Changing a minibinder against a TetR family transcriptional regulator

The target was a TetR family transcriptional regulator from Alphaproteobacteria.

Target sequence: MNDTKKIRGRGRPRRFNESDAIEAAETLFHERGYDGVGVAELGAAMGIAPPSLYAAFGSKLGLFERALLAYEAQNGGILAEFLNREGPVAEVLPFFLEEAARFYSRPGAPCGCMVLSGTWNSADAEAVALTARLKQAGRDRIRDRIALERPQDAERLADFTVSLMAGLSALARDGVAQERLVAAARAAAPVYA

Starting minibinder sequence: MTEAEYEAYRDKAMAEMRKEFIENYKDEGGDVDDEEFIEELEDLLEDYMEDLEEEYERWKARQ

Predicted structure:
């Protein structure tokens, strides 16, 4: 039995490009956070009315989850490549942090990290739980990379690394210039020596 | 926006959402009296109402 008989599953037949719609929603969520954008604004940016939004995504929370996953698929892969480079932790982690600083402040994109900033002070516990899971997964990847070389330091260095990333994300959102963020990232290099 | 204006907006938005889902389900051959459909629709409408109320509360907090 193939899936062609499940015609009443989640979502409607496509009357709009879901990828383009999710990208539009991601931009708003990234710029304003989960609490800072409403369903009418999301629909307008996505080019669809609220019934179509709910038919495709189930809820504002469901749309936010899709946007987070899209953000991670696009951006997490870029940062993961920097993290997984060959070389000692003392060289790879400072390089990774510099590239994160550049990434969070790149022209033409919302500043900072959607995952680190998207539910800052949010009153929505389910939205907070979604970003918390992604934050934990990101921390675990950093810890695991460090543990390949320095298992006894991995927890401490991972916590330091994600703390600095959160700070870089916040400063990027405040408009701090990229060169200052990169300089701050470089200042961390001795921690990994 | 006054509370009365919000309530009118909310009621209209909720009615439009319900209408669209019922019409779409009928158009695809569904039975709108199906208990499973009714439960899913009511759950979705509850989520939509909560989202609308959160938007209104945020708007009030900015005033």

The binding outcomes here were computed from predicted structures of the interface, and nothing was measured.

1. Against the running best, still the starting design, F21W was predicted to lose on binding. F21, in the binder's first helix, lay against target P51, Y54 and A55. Tryptophan kept Y54 and A55 and reached target R10, but gave up P51. The larger ring may have fitted this patch less well with the surrounding binder residues as they then stood. The change was dropped.

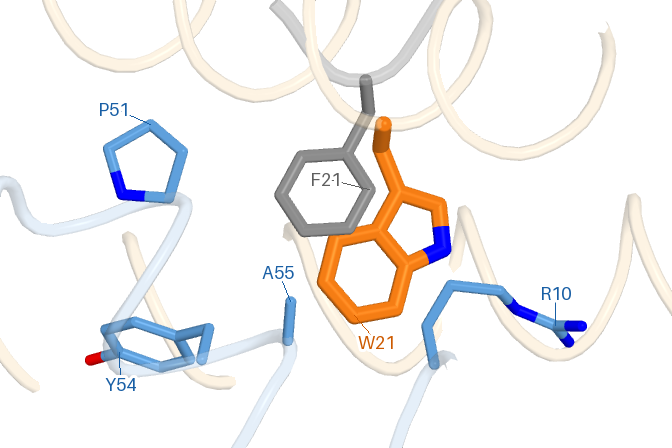
Close-up of F21W, with the old side chain in gray, the new one in orange and target R10, P51, Y54 and A55 in blue. Only one of the repeated predictions is pictured each time, with dashes for its possible hydrogen bonds; the text follows the consensus of the predictions, so the two can differ.

2. M17I appeared highly detrimental to predicted binding. M17, also in the first helix, had rested on target P50, P51 and Y54, but with isoleucine the binder could not be placed reliably on the target. Methionine is long and flexible, whereas isoleucine branches near the backbone and probably lacked the reach to cover those rings. M17 stayed.

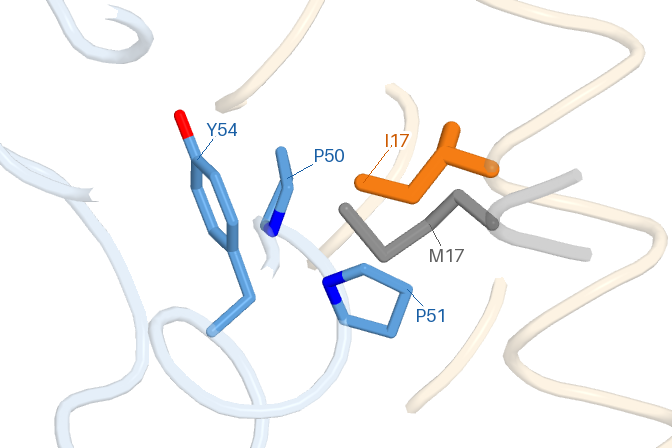
M17I beside target P50, P51 and Y54.

3. When it came to E28D, modelled binding to the target got better. E28, in the binder's first helix, had no consistent partner on the target. Aspartate lay against target K5 and used its own backbone to form a hydrogen bond to that lysine. Since the charge was unchanged, the shorter side chain may have allowed a closer approach. E28D was carried forward.

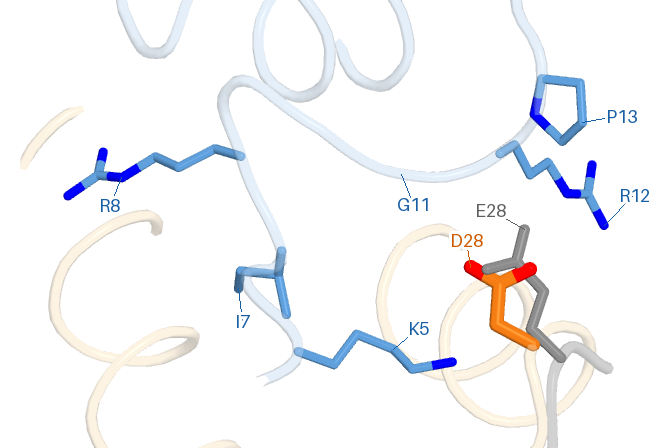
E28D with target K5, I7, R8, G11, R12 and P13.

4. Following R58N, the complex was predicted to be more stable. R58, in the binder's second helix, had touched target D35, G36 and V37 and hydrogen-bonded to the D35 backbone. Asparagine kept only the contact and bond with D35, while binder E54 settled against target D124. In the starting design the arginine had sat near target K60, so relief of repulsion between positive charges was a plausible reason. R58N was kept.

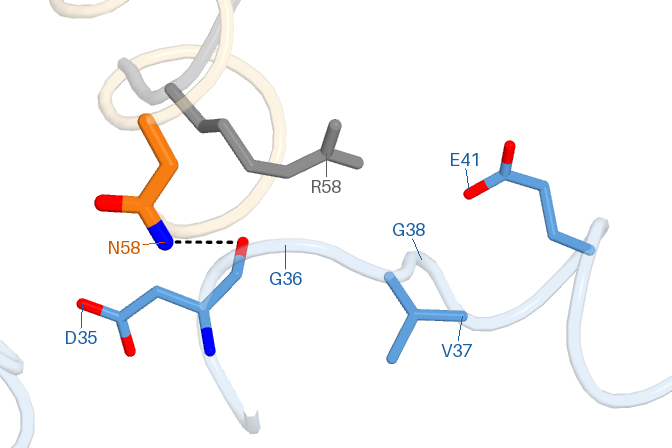
R58N with target D35, G36, V37, G38 and E41.

5. Once E55D was in the sequence, affinity was expected to be higher. In the running best, E55 of the second helix simply leaned on target G38. Aspartate held that contact and added a hydrogen bond to the backbone of target V39 and a salt bridge with target K60. The shorter side chain apparently placed its carboxylate well enough to outweigh the loss of the hydrogen bond from binder N58 to target D35. This variant became the running best.

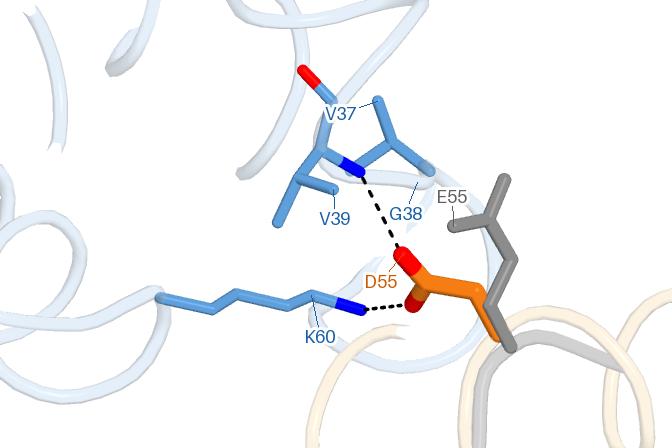
E55D among target V37, G38, V39 and K60.

6. For this binder, E36A hindered predicted binding. Neither glutamate nor alanine at this second-helix position made lasting contact with the target. Yet the binder shifted, its F21 left target P51, and its R62 lost a hydrogen bond to the backbone of target D35. Those losses may account for the decline, though the contacts did not explain the shift itself. E36 was retained.

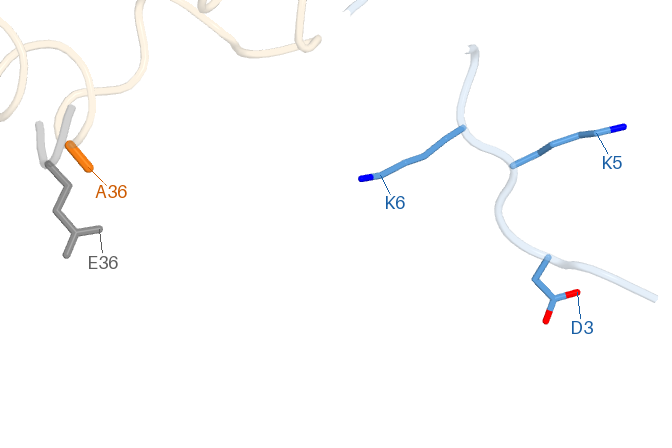
E36A with target D3, K5 and K6.

7. Against the running best, E54S roughly tied on computed binding. E54, in the binder's second helix, touched target D124, bringing two negative charges together. Serine removed both the contact and the repulsion, and the effects may have cancelled. The change was not adopted.

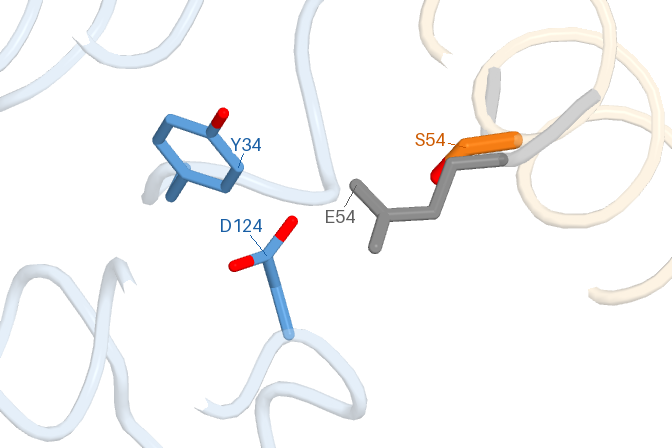
E54S with target Y34 and D124.

8. L44F+N58D+R62H appeared severely detrimental to modelled binding. All three changes lay in the second helix, and the binder took up a different placement. L44 had touched target Y54, whereas phenylalanine met target P51, S52 and A55. Binder position 58 lost target D35, and position 62 lost both target G36 and its hydrogen bond to the D35 backbone. Adding an acid and removing an arginine near D35 could have been unfavorable, but no single change could be blamed. None was kept.

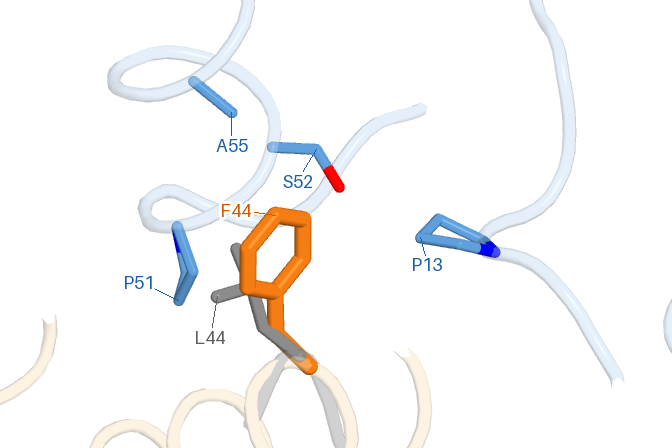
L44F with target P13, P51, S52 and A55, the old binder superimposed on the new placement.

9. With F37L+D47L+R62L, predicted binding to the target got much worse. Along the binder's second helix, position 37 lost target I7, and position 62 again lost target G36 and the bond to D35. Binder D47 had only grazed target G58 and S59, while its replacement lay on target Y54. The binder shifted, bringing its D51 against Y54 and taking its F21 off target A55. The new contacts seemingly could not offset the losses, although the individual effects were not separated. The running best stood.

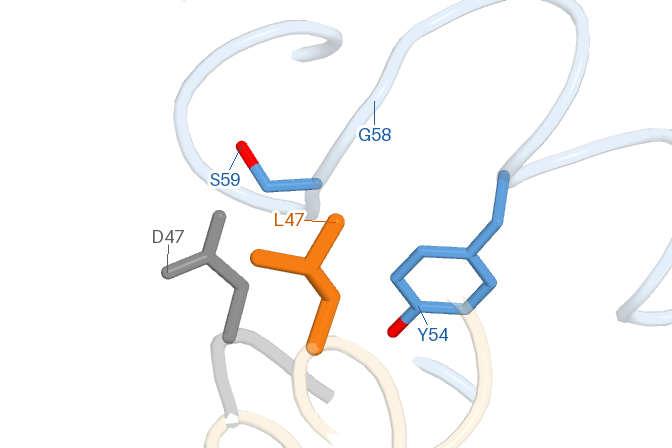
D47L with target Y54, G58 and S59.

10. Following M17A, the modelled complex was far less stable. Where the first-helix methionine had covered target P50, P51 and Y54, alanine only brushed P51. The binder moved, and its L52 met target V39. Together with M17I, this suggested that the patch needed a long nonpolar side chain, and that being nonpolar was not enough. Methionine was retained.

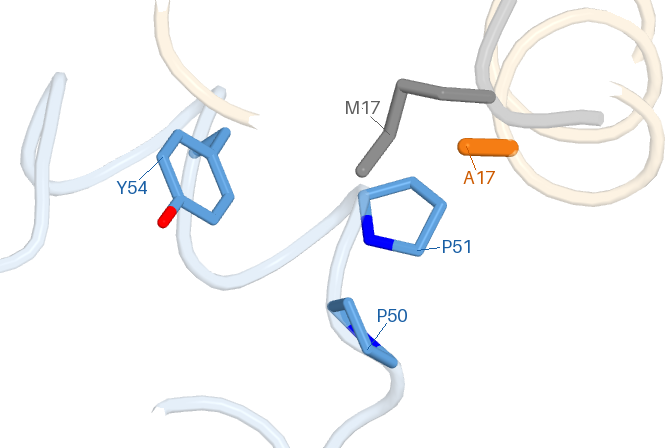
M17A with target P50, P51 and Y54.

11. Once E57D was in the sequence, computed affinity was essentially unchanged. Neither acid at this second-helix position engaged the target steadily, which probably made its length unimportant. The backbone hydrogen bond from binder D28 to target K5, which came and went between models, reappeared without evident benefit. E57 stayed.

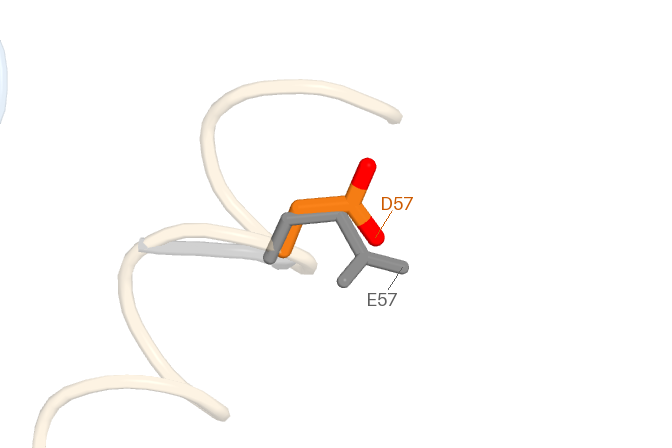
E57D, with no target residue near enough to be drawn.

12. For this binder, F21G+D28L+D34S greatly hindered predicted binding. In the running best, F21 contacted target I7, P51, Y54 and A55, and glycine kept none of these. Binder D28 had skimmed target R8, whereas leucine rested on target G11 and R12. Position 34, in the binder's loop, had no regular partner before or after. Replacing an aromatic ring with glycine, which also tends to weaken helices, was the likeliest cause, but that change was not tested alone. All three were discarded.

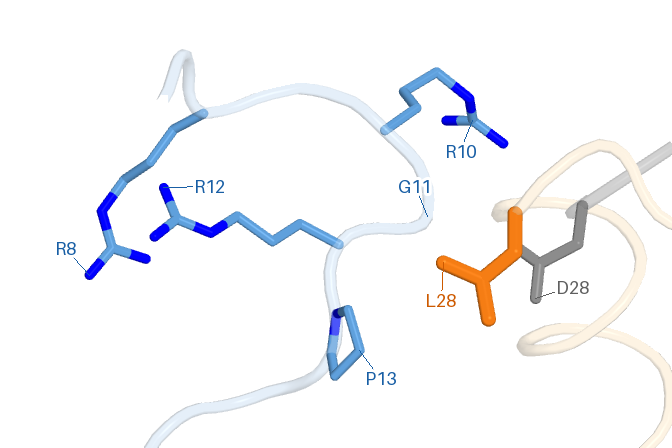
D28L with target R8, R10, G11, R12 and P13.

13. Against the running best, F21W+L44A+M49Y was predicted to win on binding. In the first helix, W21 covered target P51, Y54 and A55, though not I7 as phenylalanine had. In the second, A44 scarcely reached Y54, on which leucine had rested, and position 49 still had no stable target contact. The binder shifted so that its D47 and D51 pressed on Y54 and its R62 on target D35. F21W alone had fared worse and lost P51 in variant 1, so context evidently mattered. Trimming L44 may have made room for the larger ring, but M49Y and the changes kept earlier could also have contributed. All three were carried forward.

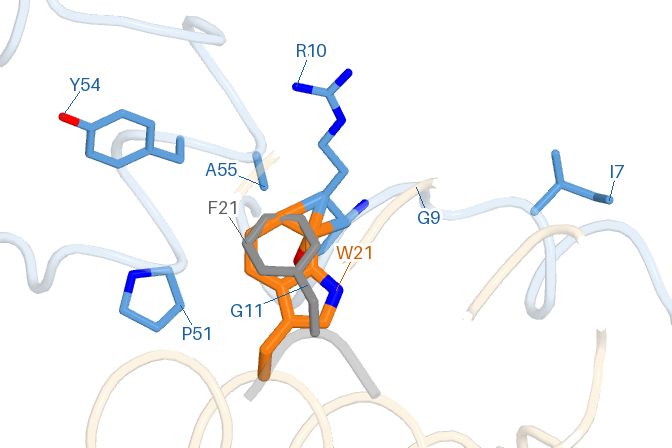
F21W with target I7, G9, R10, G11, P51, Y54 and A55.

14. E20Q appeared inconsequential for predicted binding. Glutamate and glutamine at this first-helix position both lay against target P51. They are similar in shape, so the contact probably depended more on the carbon chain than on the charge. E20 remained.

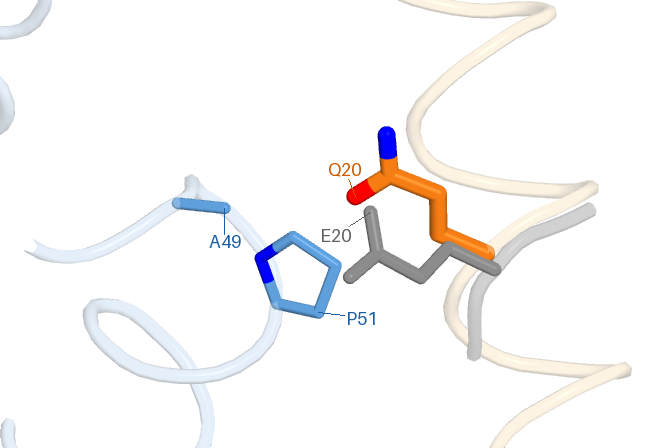
E20Q beside target A49 and P51.

15. When it came to W21Y, modelled binding stayed about where it was. Tyrosine kept target P51 and A55 but lost Y54, while further along the first helix binder D28 gained a salt bridge with target R15. The site seemed to tolerate another aromatic ring, perhaps with the new bridge making up for the lost contact. The running best kept W21.

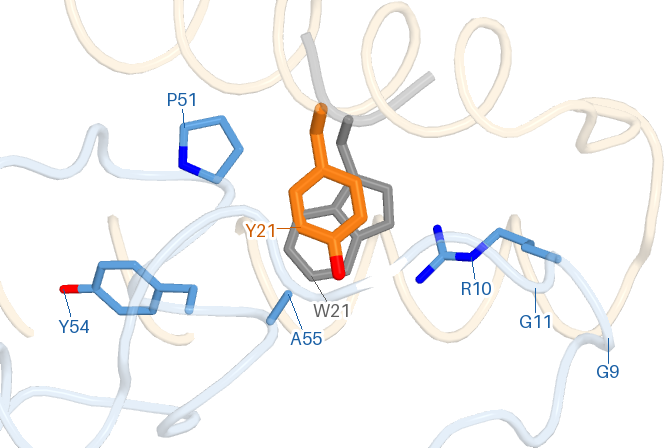
W21Y with target G9, R10, G11, P51, Y54 and A55.

16. Following R62M, the complex was predicted to be much less stable. R62, near the end of the binder's second helix, had lain against target D35. Methionine found no lasting partner, and the binder sat differently on the target. Unlike variants 8 and 9, this one isolated position 62. It suggested that a long side chain was insufficient there without arginine's positive, hydrogen-bonding tip. R62 was retained.

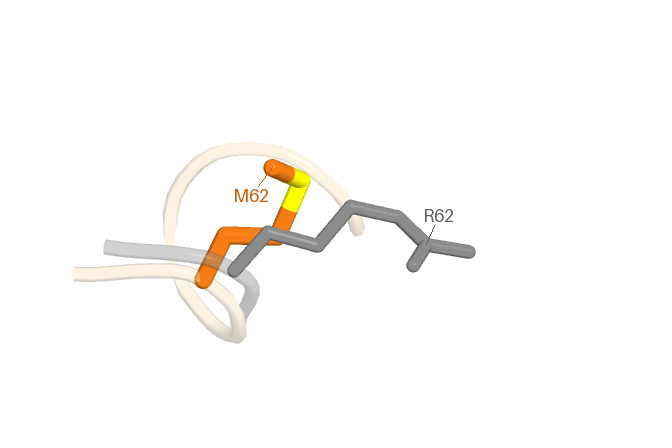
R62M, with the old binder superimposed on the new placement and no target residue near enough to be drawn.

17. Once E54K was in the sequence, affinity was expected to be about the same. Binder E54 had touched target D124 and sat near the negative charges of both D124 and target D35. Lysine replaced that arrangement with a salt bridge to D124, and the contacts did not explain why this brought no gain. Given the similar result with serine, position 54 probably contributed little. The change was not kept.

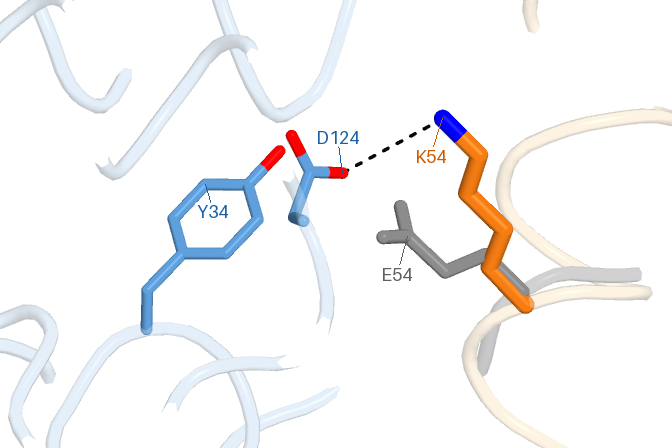
E54K with target Y34 and D124.

The best design overall was variant 13, which carried F21W+E28D+L44A+M49Y+E55D+R58N and was predicted to bind far better than the starting design.

Final sequence: MTEAEYEAYRDKAMAEMRKEWIENYKDDGGDVDDEEFIEELEDALEDYYEDLEEDYENWKARQ

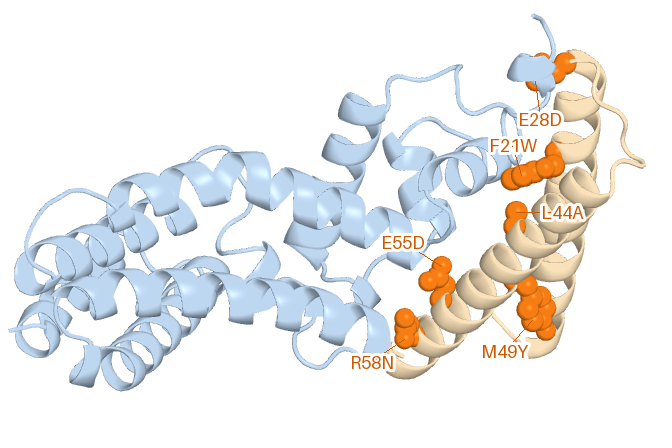
The whole final complex, with the target in pale blue, the binder in pale orange and the side chains that differ from the start as orange spheres.

The predictions favored a binder that covered the target's P50, P51, Y54 and A55 with large, mostly nonpolar side chains. That meant methionine at binder position 17 and an aromatic ring at 21, where tryptophan and tyrosine did about equally well alongside A44 and Y49. Binder E20, for which glutamine also served, touched this patch too. So did binder D47, Y48 and D51, the last hydrogen-bonding to target Y54 and the K60 backbone, although none of these three was changed on its own.

Along the target's D35 to V39 and K60, the predictions favored well-placed polar groups on the binder: aspartate at 55 for the V39 backbone and the K60 charge, and asparagine at 58 and arginine at 62 beside D35. Elsewhere on the binder, aspartate was preferred to glutamate at 28, while 54 and 57 tolerated the changes tried. The predictions argued against a short or beta-branched residue at 17, the loss of arginine at 62, alanine at 36, tryptophan at 21 in the otherwise unchanged starting design and, less certainly, removing the ring at 21.